# Side-chain requirements of a minibinder against a barstar domain

The target is a bacterial barstar (barnase inhibitor) domain-containing protein, with the sequence: MKKEILIDGSKILDKTSLYTELNNKLMPNEDWKLGESLDAFNDLLYGGFGEINGNEPVRLIWKDFLRMKELFGHDFTLNFYHEKLKYPNSYNNNLIENSIKELNAGTGKTYFEIILEIIADHPNIELVAE

The starting design is a minibinder of 75 residues: SFLDALRYFAEQDPGFREVFEKVIAQFADRVSEEELEERLARRFLARFGDDLDNPLVQRFIALLRERFGPEFFIL

Backbone model:
Amino acid sequence: MKKEILIDGSKILDKTSLYTELNNKLMPNEDWKLGESLDAFNDLLYGGFGEINGNEPVRLIWKDFLRMKELFGHDFTLNFYHEKLKYPNSYNNNLIENSIKELNAGTGKTYFEIILEIIADHPNIELVAE
Amino acid sequence: SFLDALRYFAEQDPGFREVFEKVIAQFADRVSEEELEERLARRFLARFGDDLDNPLVQRFIALLRERFGPEFFIL
Repeated sequence: MKKEILIDGSKILDKTSLYTELNNKLMPNEDWKLGESLDAFNDLLYGGFGEINGNEPVRLIWKDFLRMKELFGHDFTLNFYHEKLKYPNSYNNNLIENSIKELNAGTGKTYFEIILEIIADHPNIELVAE
Repeated sequence: SFLDALRYFAEQDPGFREVFEKVIAQFADRVSEEELEERLARRFLARFGDDLDNPLVQRFIALLRERFGPEFFIL
């Protein structure tokens, strides 16, 4: 039987509450917390810590998932990139500015779509969107 | 080595040290040194990568850019 992990989308209202829910459901027995970044989400699904043990098959049941599309959509994603521009010692501003350009042109990915892409990059993880 | 550079951060901060020790204990005898380095770097980013005002984190990100080139992308 596949391991099942529940992400309660009804508790997610913004970026901070997204990572709070991920920490609560996937890091309950760790003595540290994920940072609020997509790199952290990617490593969480890569496994080897938290509730995902290596490459084990996992059903990730995400309740109220459709609301994530609207919450982390176009306007959220523009703001997300604009905040990164404030930290040129940490981010490559040329790459961020290109991401903003692509988003405004309709060819870029929203934060929601990047989450989907990250999940899809981990074949052991089955997203069950509810 | 890149592993020695990662160990340096573990020597500077108790949080980095805790991550380092856990990843070493879990993987050091089970994966290549290159994979161990990758897992350490990923885990440091996962825990500390959003602490962008922290000078130690800034130095860690600079190490990653130096290792992987100027097009290295942090999400």

The site includes the target's acidic helix around D39 and D43, flanking loops bearing W32 and F49, and a loop presenting Y87, S90 and Y91. The binder's third helix lies against the acidic helix and its flanks, while the following loop, fourth helix and tail meet the tyrosine loop. All structures and outcomes here are computational predictions, untested by experiment. Each variant is made from and compared with the template, the best design up to that point.

## The loop between the third and fourth helices

The binder carrying L52P is predicted to fall far behind the template. Binder L52 rests against target Y87 and Y91, whereas the variant has no reliable pose. Proline may remove this packing or distort the loop.

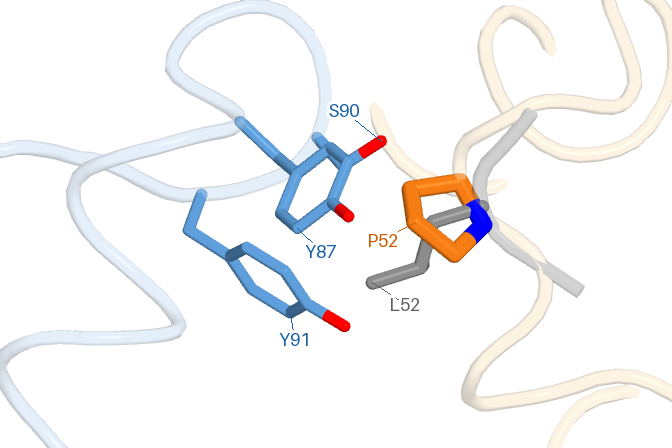
L52P beside target Y87, S90 and Y91, with the old side chain gray, the new one orange and target residues blue. In every panel, a dashed line is a polar contact in that particular model; the text goes by what most predictions agree on, which may be fewer bonds.

As for D50E, modelled binding ends up far worse. The aspartate fits against target G35 and E36 and hydrogen-bonds to the E36 backbone; with glutamate, the binder cannot be placed confidently. Since charge is conserved, length probably matters here.

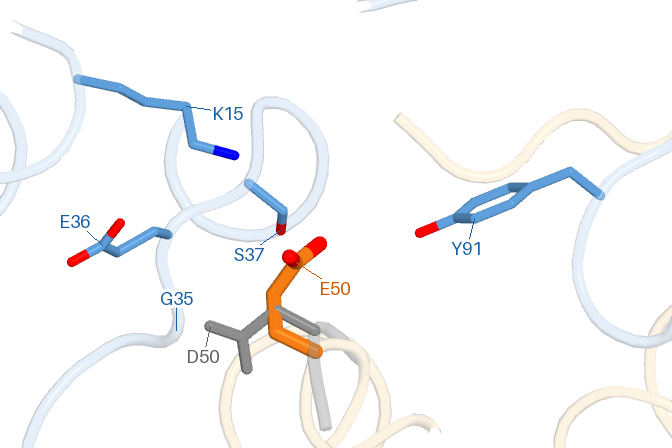
D50E near target G35, E36 and S37.

Grafting R59E onto the template improves its predicted grip, and the mutation is carried forward. Neither residue at this fourth-helix position makes steady target contact, although binder L45 now meets target D39. Reduced positive charge might alter interactions within the binder, but the contacts do not establish a cause.

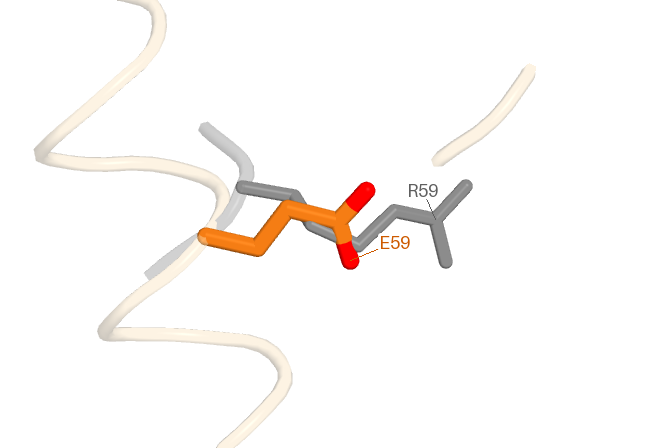
R59E, with no target residue close enough to draw.

D53V in the binder weakens computed binding. A hydrogen bond to target Y87 gives way to nonpolar contact, and binder I61 gains packing against target Y91. The added packing apparently does not make up for losing a polar loop residue.

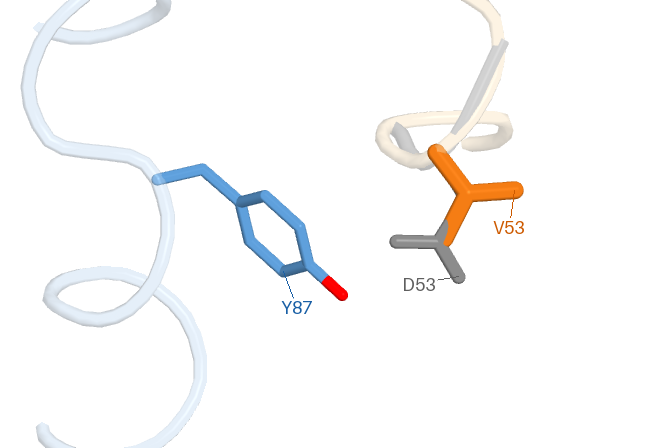
D53V beside target Y87.

With L45V, D50E, L52E and F73Y, the binder is expected to bind far less readily. In the template, L45 and, marginally, F73 touch target D39, while D50 and L52 engage the target's loops. The variant has no dependable pose. D50E was harmful alone and could suffice, but the contributions cannot be separated.

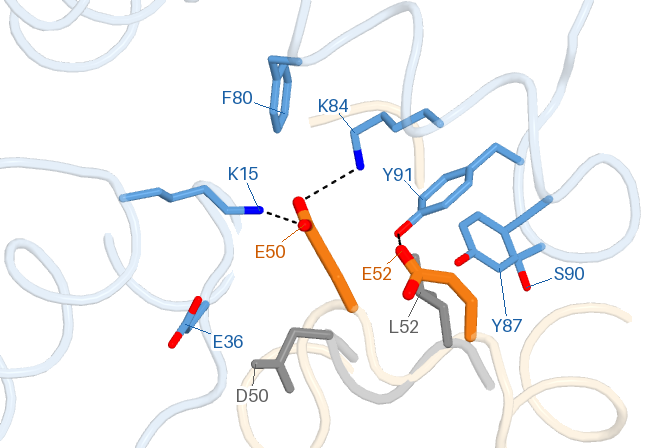
D50E and L52E near target E36, Y87 and Y91.

## The third helix and its neighbours

R43V makes predicted binding much weaker. Binder R43 lays its long side chain against target W32 and F49 and forms a salt bridge with target D43. Valine only grazes D43 and F49, and binder Q26 loses its hydrogen bond to the target G48 backbone, although binder K22 gains a salt bridge with target E30. Arginine seems to suit this mixed aromatic and acidic patch by supplying both reach and charge.

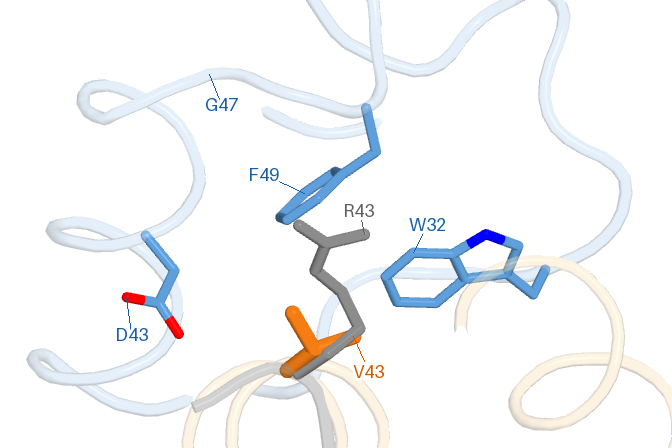
R43V among target W32, D43 and F49.

The variant carrying K22E, R43Y, A46V and D53S is computed to underperform the template severely. Salt bridges from binder K22 and R43 to target D31 and D43 disappear, as does the hydrogen bond from binder D53 to target Y87. Binder V46 packs more widely than alanine, reaching target W32, L34 and F49, and binder R42 pairs with target D43. Yet binder Q26, L45 and R65 also lose contacts, suggesting a broadly disturbed fit.

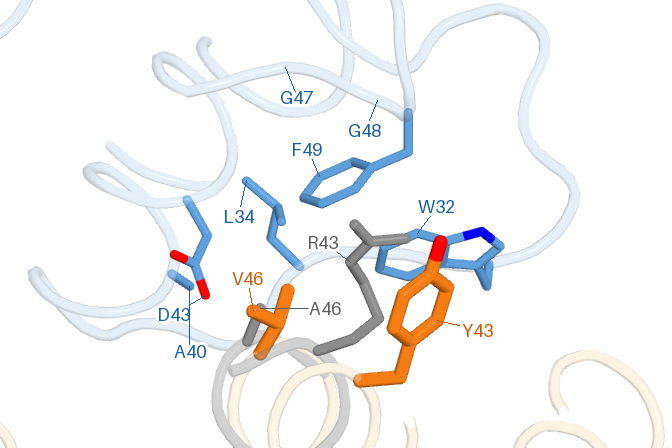
A46V and R43Y near target W32, A40, D43 and F49.

As for L52I, in the adjoining loop, the binder is predicted to bind worse. Isoleucine retains leucine's contacts with target Y87 and Y91 and adds S90, so the contacts do not explain the decline.

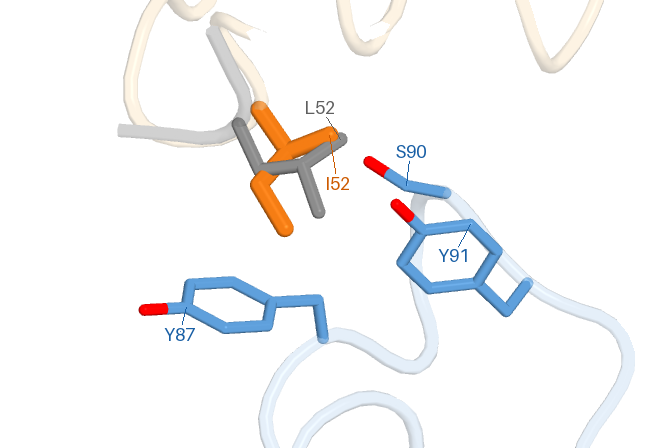
L52I beside target Y87, S90 and Y91.

Introducing A46R greatly loosens the template's modelled grip. Binder A46 sits against target A40, and its backbone hydrogen-bonds to that of target G35. No credible pose emerges with arginine, probably because so close an approach leaves little room, however attractive the nearby acids.

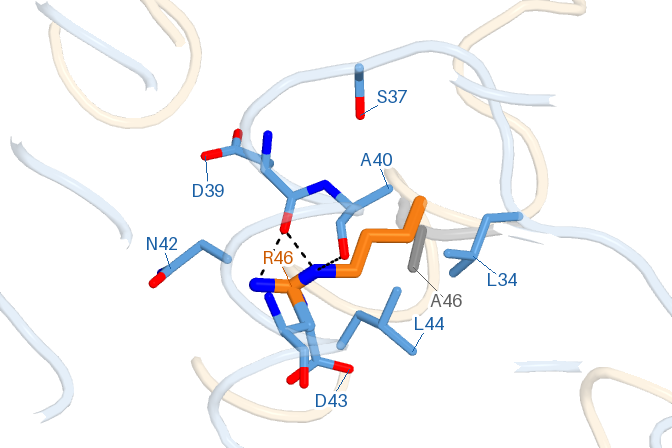
A46R among target D39, A40 and D43.

A46S at the same position weakens predicted binding. Serine preserves both alanine contacts and adds a hydrogen bond to target D43, while binder R65 reaches target N92. Removing water from the hydroxyl may cost more than the new bond returns.

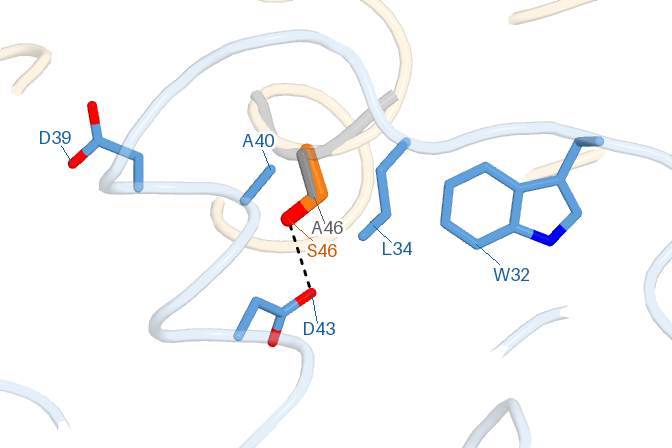
A46S near target L34, A40 and D43.

Given R39L, R43Q, L52R and I61K, the binder is expected to engage the target far less readily. The original residues contact target Y46, the patch around W32 and D43, and the tyrosine loop; the variant finds no convincing placement. Losing binder R43 is a plausible contributor, though it is not isolated here.

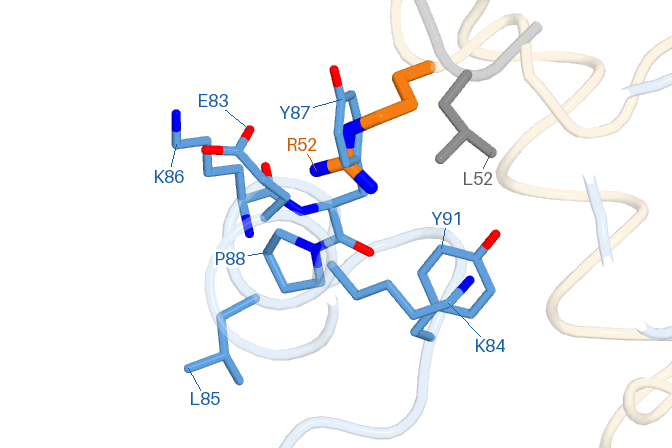
L52R near target K84, Y87 and Y91, with the variant laid onto the earlier design's pose.

## The C-terminal tail and the interface rim

Together, L52I, F73Q, I74V and L75R make predicted binding stronger, and all enter the template. Beforehand, binder I74 lies against target L38, D39, N42 and I118, binder L75 meets target L38, Y81 and K84, and binder F73 merely brushes target D39. Now binder R75 packs against target L38 and I118, makes backbone hydrogen bonds to L38 and D39, and forms a salt bridge with D39. Binder V74 and Q73 turn to target Y91, with Q73 also bonding to the target N92 backbone, and the backbone of binder I52 bonds to target S90. Because L52I alone was unfavorable, the rearranged tail is the likelier source of the gain, though no single mutation can be credited.

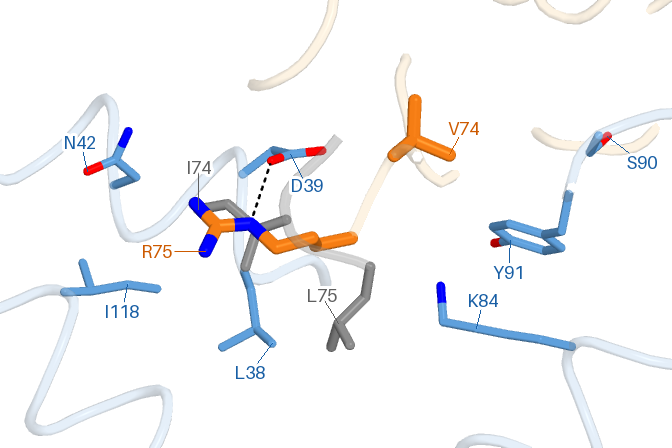
L75R and I74V near target L38, D39, Y91 and I118.

The binder carrying E18Y is predicted to underperform this template. On the second helix, tyrosine replaces a like-charge approach to target D31 with packing and a hydrogen bond. These contacts look favorable and leave the result unexplained.

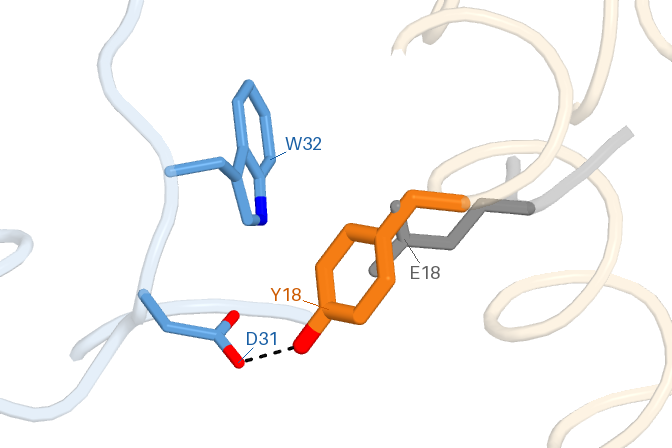
E18Y beside target D31 and W32.

As for R42N, I52P, V57I and Q73F, computed binding ends up far worse. Binder N42 scarcely reaches target D43, where arginine lay against both D43 and Y46. Binder P52 keeps only target Y87, and binder I57, like valine, has no steady contact. Binder F73 gains packing with target K84, L95 and I96, but binder R43, L45 and D50 lose target W32, D39 and G35, respectively. New contacts apparently cannot offset the disruption along the third helix and loop.

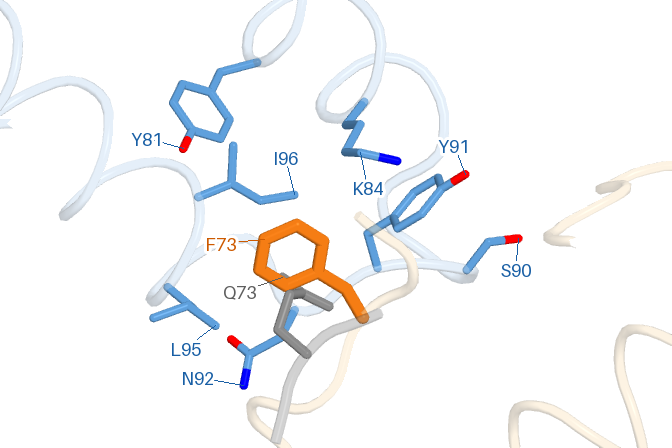
Q73F among target K84, Y91, L95 and I96.

Grafting R39A, I52R, D53E and R75K onto the template leaves its predicted grip about the same, and they are not retained. Binder A39 gives up target Y46, while binder R52 and E53 both lie against target Y87. Binder K75 keeps target L38 but loses I118 and the D39 salt bridge. Gains elsewhere, including a salt bridge between binder R42 and target D43, may balance these losses.

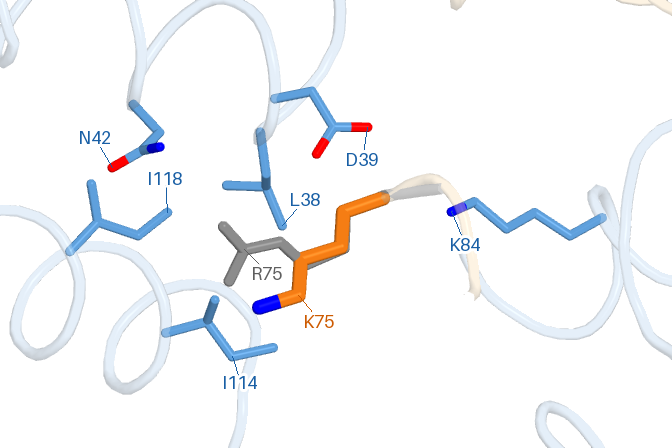
R75K near target L38, D39, K84 and I118.

## The helical face and the residues behind it

R42H in the binder sharply weakens modelled binding. Arginine rests against target D43 and Y46, whereas histidine only skims target N42 and D43. Binder A46 and D50 also lose their hold on target G35, and binder Q73 its packing against target Y91. A shorter, mostly neutral side chain seems unable to keep the helix seated on this acidic surface.

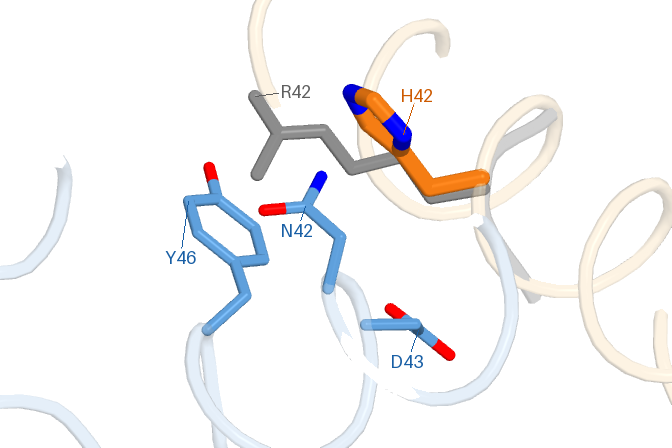
R42H beside target N42, D43 and Y46.

With F60L, the binder is predicted to bind more readily, and this variant becomes the template. Neither residue contacts the target steadily, but binder R42 gains a salt bridge to target D43 as binder R39 releases target Y46. The smaller side chain may act indirectly by adjusting packing between the helices.

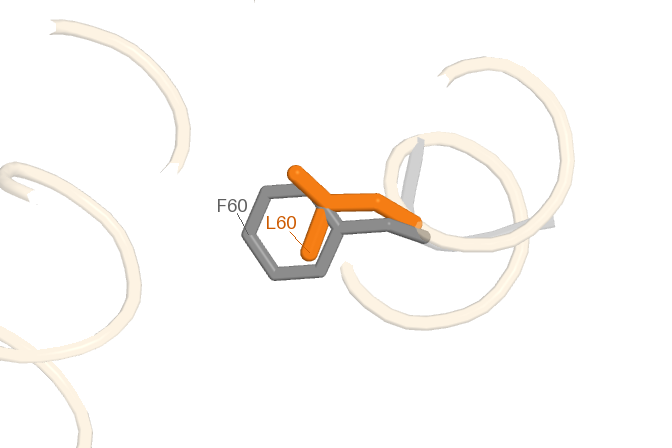
F60L, with no target residue near enough to draw.

F48M makes computed binding far weaker. Again, neither side chain has a steady target partner. However, nearby binder D50 loses its G35 packing and E36 backbone bond on the target, instead pairing with target K15 close to the negative charge of E36. The phenylalanine may brace the end of the third helix and so position the loop.

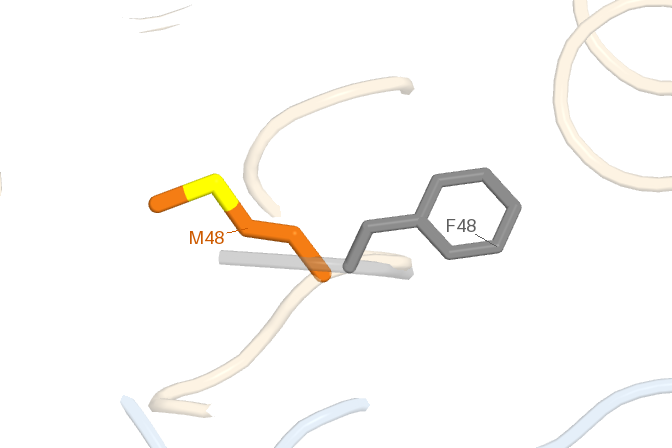
F48M, with no target residue within drawing range.

## What the target asks of a binder

The best design overall is the F60L variant, which also carries L52I, R59E, F73Q, I74V and L75R. It has a confidently modelled interface and is predicted to bind far better than the starting design.

Its sequence is: SFLDALRYFAEQDPGFREVFEKVIAQFADRVSEEELEERLARRFLARFGDDIDNPLVQELIALLRERFGPEFQVR

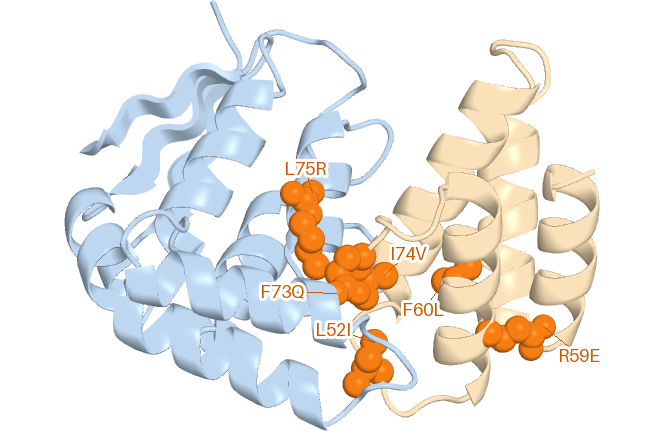
The final complex, with the target pale blue, the binder pale orange and side chains that differ from the start as orange spheres.

The predictions favor a binder helix with arginines at 42 and 43, long enough to pair with target D43 while lying against the neighbouring aromatic rings. They favor a small nonpolar alanine at 46 and a short aspartate at 50, both fitted closely to the target backbone around G35 and E36. Binder position 52 should cover target Y87 and Y91, with the best side chain depending on context. In the tail, the preferred combination is Q73, V74 and R75, which spans the target from Y91 and N92 to L38, D39 and I118. Away from direct contact, binder F48, E59 and L60 are preferred.

The predictions argue against shortening either central arginine, enlarging binder residues 46 or 50, or placing proline at 52, valine at 53 or tyrosine at 18. Extra contacts alone are a poor guide to modelled binding, especially when they come at the expense of those made by the third helix and its loop.